# Side-chain swaps in a minibinder against CheW

The target was the chemotaxis protein CheW from Halobacteria.

Target sequence: MAAQSATTGQVLEFQLGSETYCVSIDYVTEIVDIGELTSVPNAPPHVRGVMDLRGRTTSIVDPKVVFGIGDEGAEKRIIVFDPDIVEEQGAAGWLVDEVYQVVQITPEQVDRSPANDAGSIRGVIKRDDSFVIWVDPAIVHAGD

Starting binder: ESLLEYFDREARAAGLAPEAREALMRFMAYLVGAFGEEKVRRNPSLRRRFARLFRIILRQLIRAQRQ

Modelled complex:
């Protein structure tokens, strides 16, 4: 067995630009459609704005800025994260192009990224002719 | 020039420290090999996907290197 076996579990797949990403379902509280965003003066580049979700002010993060990818795509869904798990972000959500399904992953499909400890990219989950980029929303950094 | 040689050149040009560059190159070589080196070489879409993955990880590593 791989050293200490990465915990198998369920991930939520979603689209950013041309690639599919995923996040542990344990981080996710809900998925909502993008609504009216309120701009935040002098916000960090990765913060697109704030949105009221049932009386809770929620920061809407643009992961395309975080990962340094282009801004193509519909940007129509928000993945809202559990604030207890994504500490230091407060109530936060990611603006994504589309949300797909929850899938079960196995340890043998997961290859850990060399940036695993230093950034938000945990690793890669292999498919037949593609891959899914596994990310950690608890590690969100501005910019450049 | 192969895809992996291109990645190595780009990591050096970005100023990535040797230990991190070696780790990144091992990871990319492993993934390319796991998909099939000839398959990746003959598939421009898959090469573009690997290039995007490489840039995303490189960015994270460079950021960590600065702090």
């Amino acid at each position: 067995m791989a050293a200490q076996s990465a915990t198998t579990g369920q991930v939520l797949e979603f689209q950013l630009g041309s690639e599919t990403y995923c996040v542990s379902i344990d981080y996710v509280t809900e998925i909502v459609d993008i609504g009216e965003l309120t701009s935040v003066p002098n916000a960090p580049p990765h913060v697109r704005g704030v949105m009221d979700l049932r009386g809770r002010t929620t920061s809407i993060v643009d992961p395309k800025v975080v990962f340094g990818i282009g801004d193509e795509g519909a940007e129509k869904r928000i993945i809202v994260f559990d604030p207890d798990i994504v500490e230091e972000q407060g109530a936060a959500g990611w603006l994504v192009d589309e949300v797909y399904q929850v899938v079960q992953i196995t340890p043998e499909q997961v290859d850990r990224s060399p940036a695993n400890d230093a950034g938000s990219i945990r690793g890669v989950i292999k498919r037949d002719d593609s891959f899914v980029i596994w990310v950690d929303p608890a590690i969100v950094h501005a910019g450049d | 020039e192969s895809l992996l040689e291109y990645f190595d050149r780009e990591a050096r040009a970005a100023g990535l420290a040797p230990e991190a560059r070696e780790a990144l190159m091992r990871f990319m070589a492993y993934l390319v090999g796991a998909f099939g080196e000839e398959k990746v070489r003959r598939n421009p879409s898959l090469r573009r996907r690997f290039a995007r993955l490489f840039r995303i990880i490189l960015r994270q590593l460079i950021r960590a290197q600065r702090q």

All structures and binding effects described here were predicted by computation, and none was measured.

## Along the binder's fourth helix

The first mutant made the swap I56->Q, where the binder's isoleucine rested against CheW's F67, I69 and I121. It was expected to bind about as well as the starting design, which remained the baseline. The glutamine lost I69 but hydrogen-bonded to the target's Y21 and F67 backbone, perhaps offsetting the cost of putting a polar group in a greasy patch.

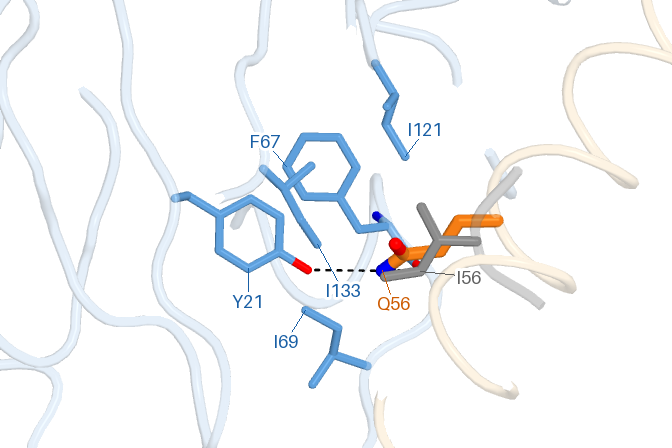
I56->Q near CheW's Y21, F67, I69 and I121, with the old side chain in gray, the new one in orange and target residues in blue. Here and below, any dashes link polar atoms that lie close in one sampled model; the text follows the consensus of the predictions, so the two can differ.

A64->I enlarged a side chain that touched CheW's A118. With it in place, predicted binding was stronger, and the mutant became the baseline. The isoleucine had the same partner, so it may simply have covered more nonpolar surface.

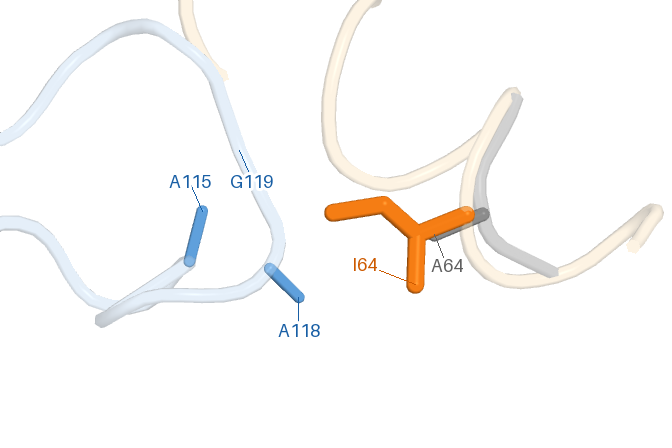
A64->I beside CheW's A115, A118 and G119.

R49->E reversed the charge of an arginine that formed a salt bridge with CheW's E19, hydrogen-bonded to the S18 backbone and lay against S130 and F131. This binder underperformed the baseline in the prediction. The glutamate found the target's F131 backbone but lost the salt bridge and the S18 bond. Repulsion from E19, also negative, was a likely cause.

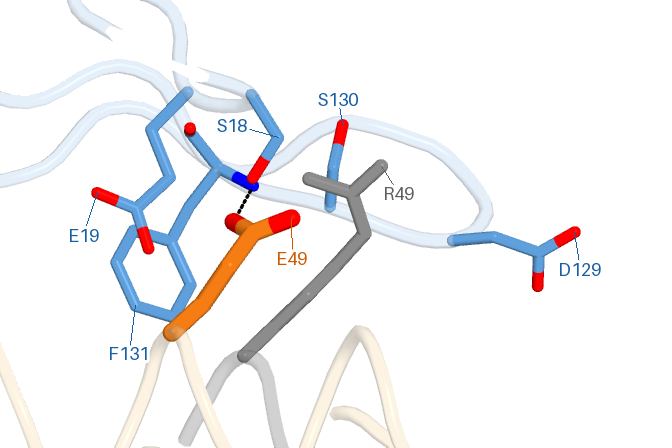
R49->E beside CheW's S18, E19, S130 and F131.

Q60->N and I64->T came together. The glutamine had hydrogen-bonded to CheW's S120 side chain and the backbones of S120 and I121, while the isoleucine touched A118. The computed verdict was detrimental. Of those bonds, asparagine kept only the one to the S120 backbone, and threonine traded packing on A118 for a backbone hydrogen bond. Either swap could have been responsible.

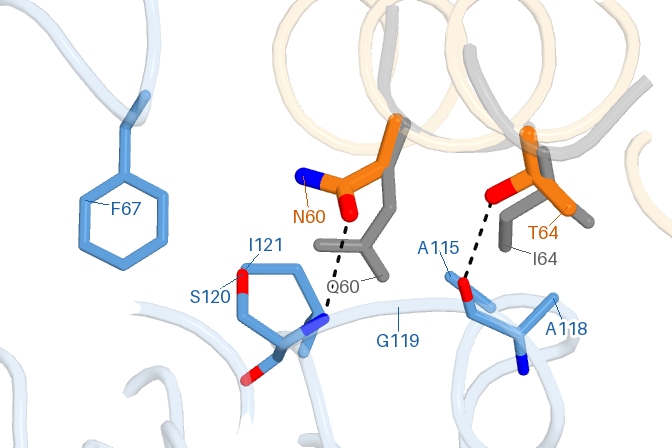
Q60->N and I64->T along CheW's A118, G119, S120 and I121.

L61->I reshaped a leucine that sat against CheW's P114 and A115. Predicted binding went down sharply. The isoleucine kept A115 but lost P114, and the binder's K39 and R49 lost hydrogen bonds to the target backbone. Branching closer to the helix may have disturbed how the whole binder sat.

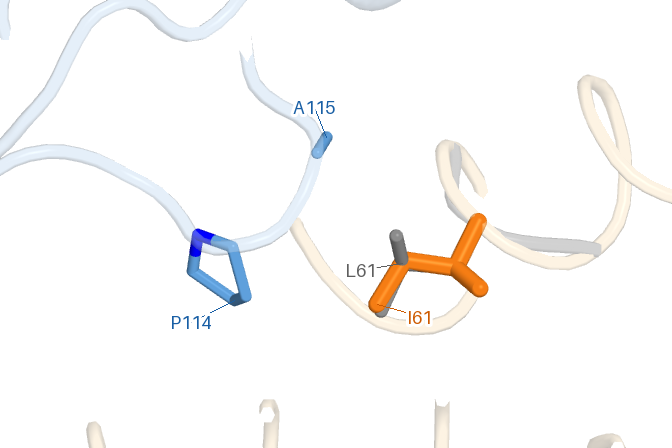
L61->I next to CheW's P114 and A115.

Q60->R replaced the glutamine that nestled against CheW's A115 and its loop from G119 to I121. The mutant was expected to bind far more weakly than the baseline. The arginine kept a hydrogen bond to the target's S120 but lost the packing and the backbone bonds, suggesting that a long, positive side chain fitted this loop poorly.

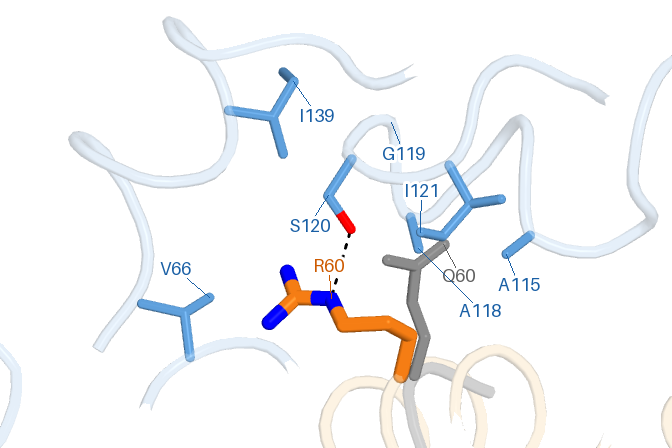
Q60->R near CheW's A115, G119, S120 and I121.

## Across the second and fourth helices

L31->W and Q60->S changed both a leucine lying against CheW's D111 and K126 and the glutamine holding its S120 loop. With the pair in place, modelled binding was much weaker. The tryptophan reached the target's V124 and hydrogen-bonded to D111, but the binder's Y30 lost its own bond to D111. The serine held only the S120 backbone. Crowding, a looser hold on the loop, or both could explain the drop.

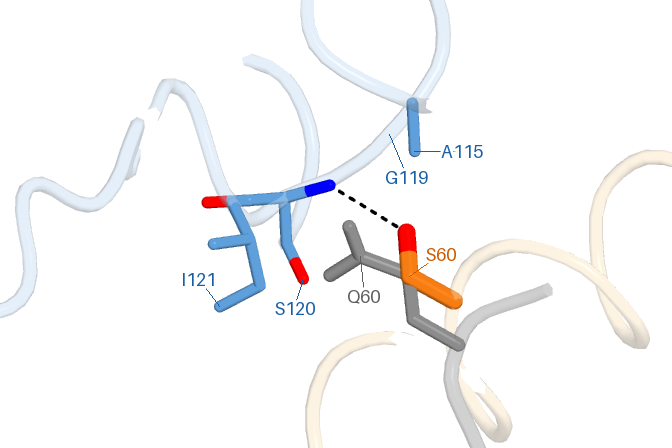
Q60->S beside CheW's A115, G119, S120 and I121.

L53->I altered a leucine seated on CheW's hydrophobic strand residues V124, F131 and I133. This binder fell far short of the baseline in predicted binding. It could not be placed reliably on the target, so there were no new contacts to interpret. Since the two residues are isomers, shape or isoleucine's poorer fit in a helix probably mattered.

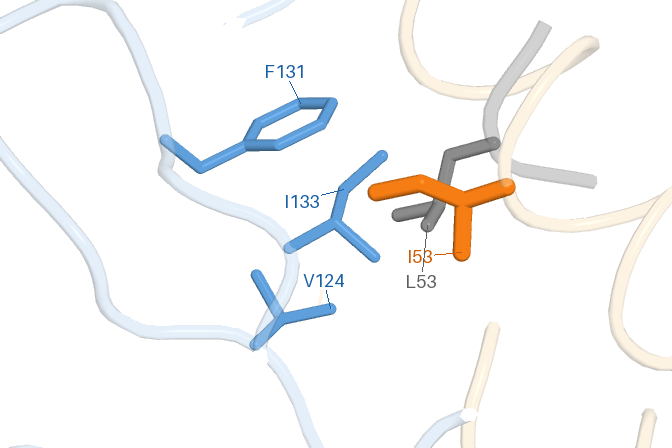
L53->I with CheW's V124, F131 and I133.

F35->Y added a hydroxyl to a ring that lay along CheW's K126, D128, D129 and S130. The prediction judged it beneficial, and it joined A64->I in the baseline. The tyrosine kept those contacts and hydrogen-bonded to the backbones of the target's R127 and S130. The hydroxyl likely gave this polar loop a partner without sacrificing the ring's packing.

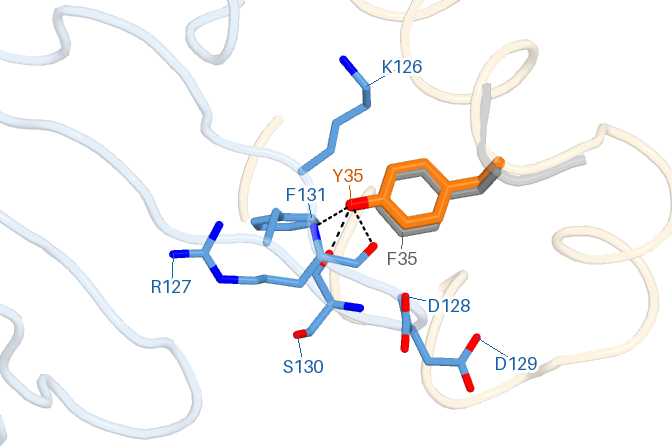
F35->Y alongside CheW's residues K126 to F131.

L46->F and R59->F introduced aromatic rings. The leucine had only grazed CheW's D129 and S130, while the arginine touched G68 and hydrogen-bonded to the backbones of V65 and V66. Predicted binding fell. The binder's F46 now met the target's D129, and its F59 lay on F67 and G68 without the backbone bonds. Those lost bonds or a greasy ring beside an aspartate may have hurt, but neither swap was tried alone.

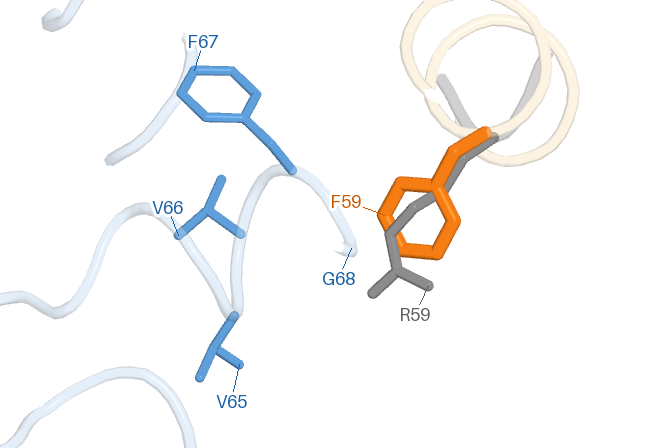
R59->F near CheW's V65, V66, F67 and G68.

## The hydrophobic patch and the S120 loop

L53->Y put a large ring in place of the leucine on CheW's V124, F131 and I133. The mutant was expected to bind far more weakly than the baseline. No dependable bound arrangement emerged, so it is only a guess that tyrosine was too bulky or too polar for the patch.

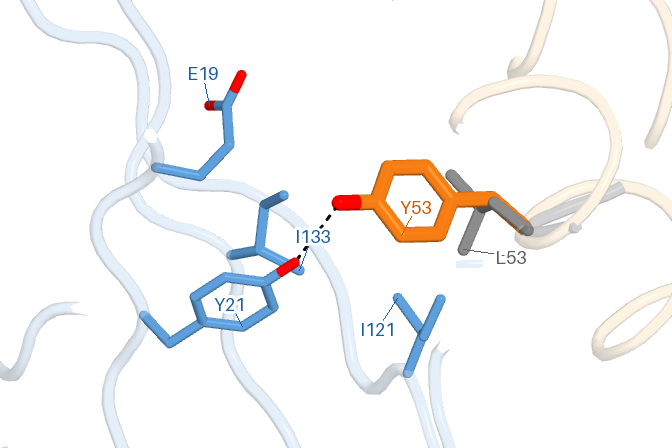
L53->Y near CheW's E19, Y21, I121 and I133, with the old binder laid onto the new pose.

L53->V instead shortened the leucine on that same patch. With valine in place, predicted binding was also much weaker, and the binder's position was again uncertain. Taken together, the smaller, larger and differently branched replacements suggested that this site needed leucine's particular shape.

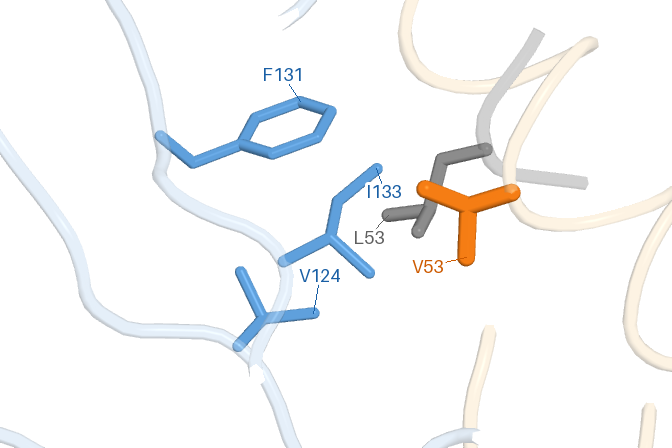
L53->V with CheW's V124, F131 and I133.

I56->L and Q60->D changed the isoleucine on CheW's F67, I69 and I121 and the glutamine bonded to its S120 and I121. This binder outperformed the baseline in the prediction, and both swaps were carried forward. The leucine kept the target's F67 and I121, and the aspartate retained the glutamine's hydrogen bonds, including the one to the I121 backbone that asparagine, arginine and serine had lacked. A carboxylate accepts hydrogen bonds well from backbone amides and serine, which may have suited this loop, but the gain could not be assigned to either swap.

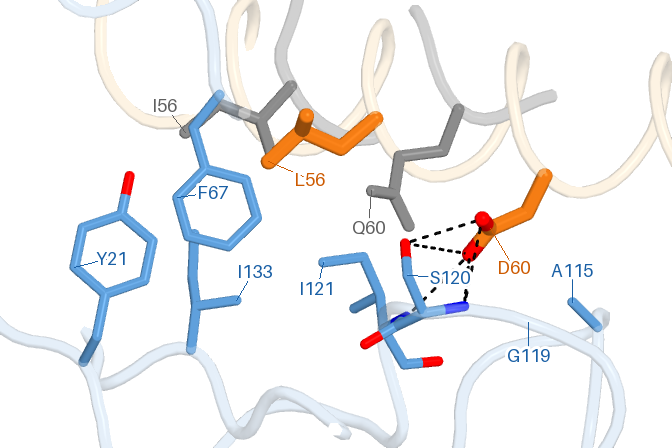
I56->L and Q60->D near CheW's F67, G119, S120 and I121.

## The loop from D111 to P114

Y30->S and I57->V trimmed a tyrosine hydrogen-bonded to CheW's D111 and K126 and an isoleucine touching its P114 and I121. The computed effect was negligible, and the baseline stood. The serine made no lasting contact, while the valine kept both partners. The tyrosine's bonds may have been worth little because water could replace them.

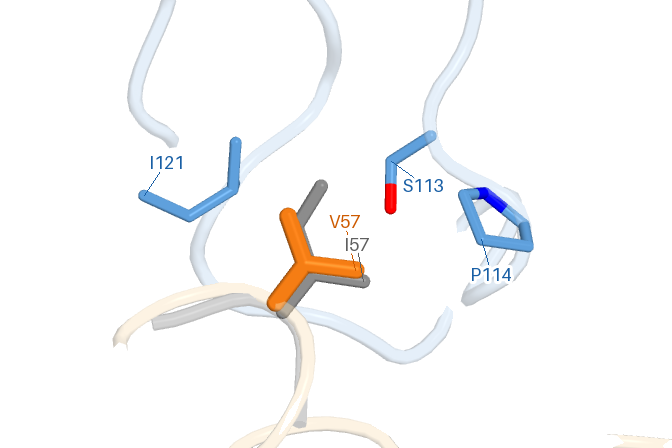
I57->V beside CheW's S113, P114 and I121.

F27->L and L31->M replaced a ring spanning CheW's D111 to P114 and a leucine on its D111, V124 and K126. Predicted binding stayed about level, and neither swap was kept. The binder's L27 only brushed the loop, while its M31 extended to the target's F131, so a loss and a gain may have cancelled.

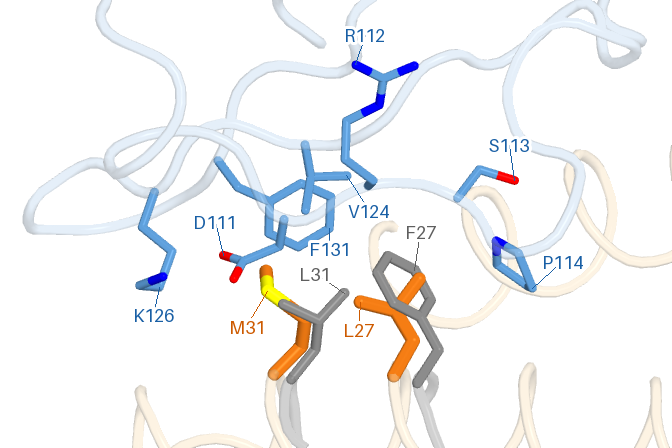
F27->L and L31->M near CheW's D111, P114, V124, K126 and F131.

## Beside E19

R49->Q neutralized the arginine that formed a salt bridge with CheW's E19, touched F131 and I133, and hydrogen-bonded to the T20 and F131 backbones. The mutant was expected to bind on par with the baseline and was not adopted. The glutamine still lay against the target's E19 and F131 and kept the F131 backbone bond. The salt bridge thus seemed dispensable, which pointed to added negative charge as the earlier problem with glutamate.

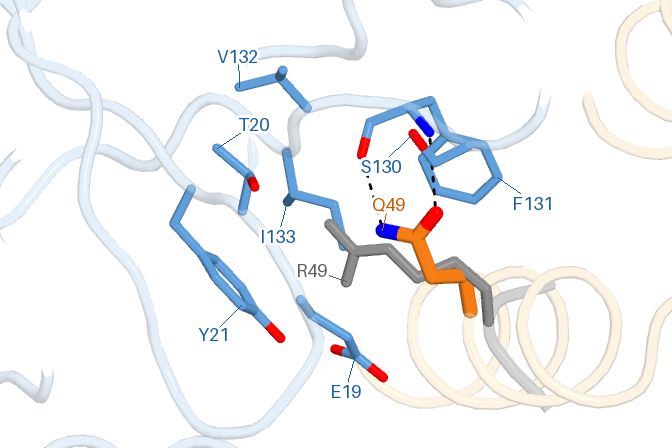
R49->Q beside CheW's E19, T20, F131 and I133.

## The whole interface

The best design carried F35->Y, I56->L, Q60->D and A64->I. It was predicted to bind far better than the starting design, and its interface was modelled with confidence.

Final binder: ESLLEYFDREARAAGLAPEAREALMRFMAYLVGAYGEEKVRRNPSLRRRFARLFRLILRDLIRIQRQ

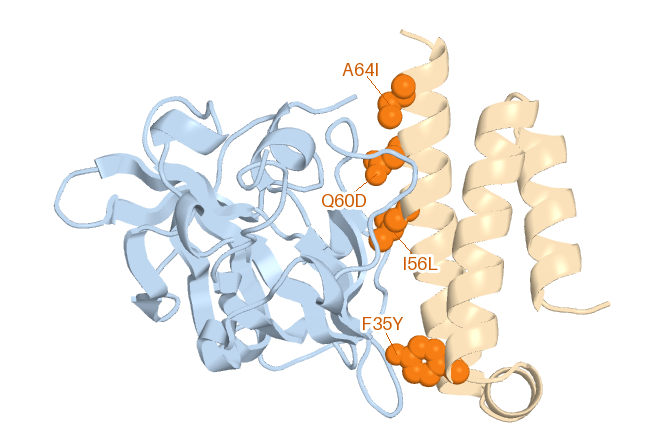
The final complex, with CheW in pale blue, the binder in pale orange and the side chains that differ from the start as orange spheres.

The predictions favored a closely fitted hydrophobic center, with leucine at binder position 53 on CheW's V124, F131 and I133, and leucine at 61 on its P114 and A115. Isoleucine was preferred over alanine at 64, next to the target's A118.

Around that center, they favored hydrogen bonds to the backbone of CheW's loops. Tyrosine at binder position 35 reached the target's R127 and S130, while glutamine or aspartate at 60 held its S120 and I121, with aspartate at 60 and leucine at 56 the best pairing tried. Binder positions 49 and 56 each tolerated glutamine, and 27, 30 and 57 accepted smaller residues within paired swaps.

The predictions argued against reshaping the binder's L53 or L61, even to isoleucine, against arginine at 60, and against a negative charge at 49 facing CheW's E19. Asparagine or serine at 60, threonine at 64, and aromatic rings at 31, 46 or 59 also appeared in mutants predicted to bind more weakly, though only in pairs that left their separate effects unknown.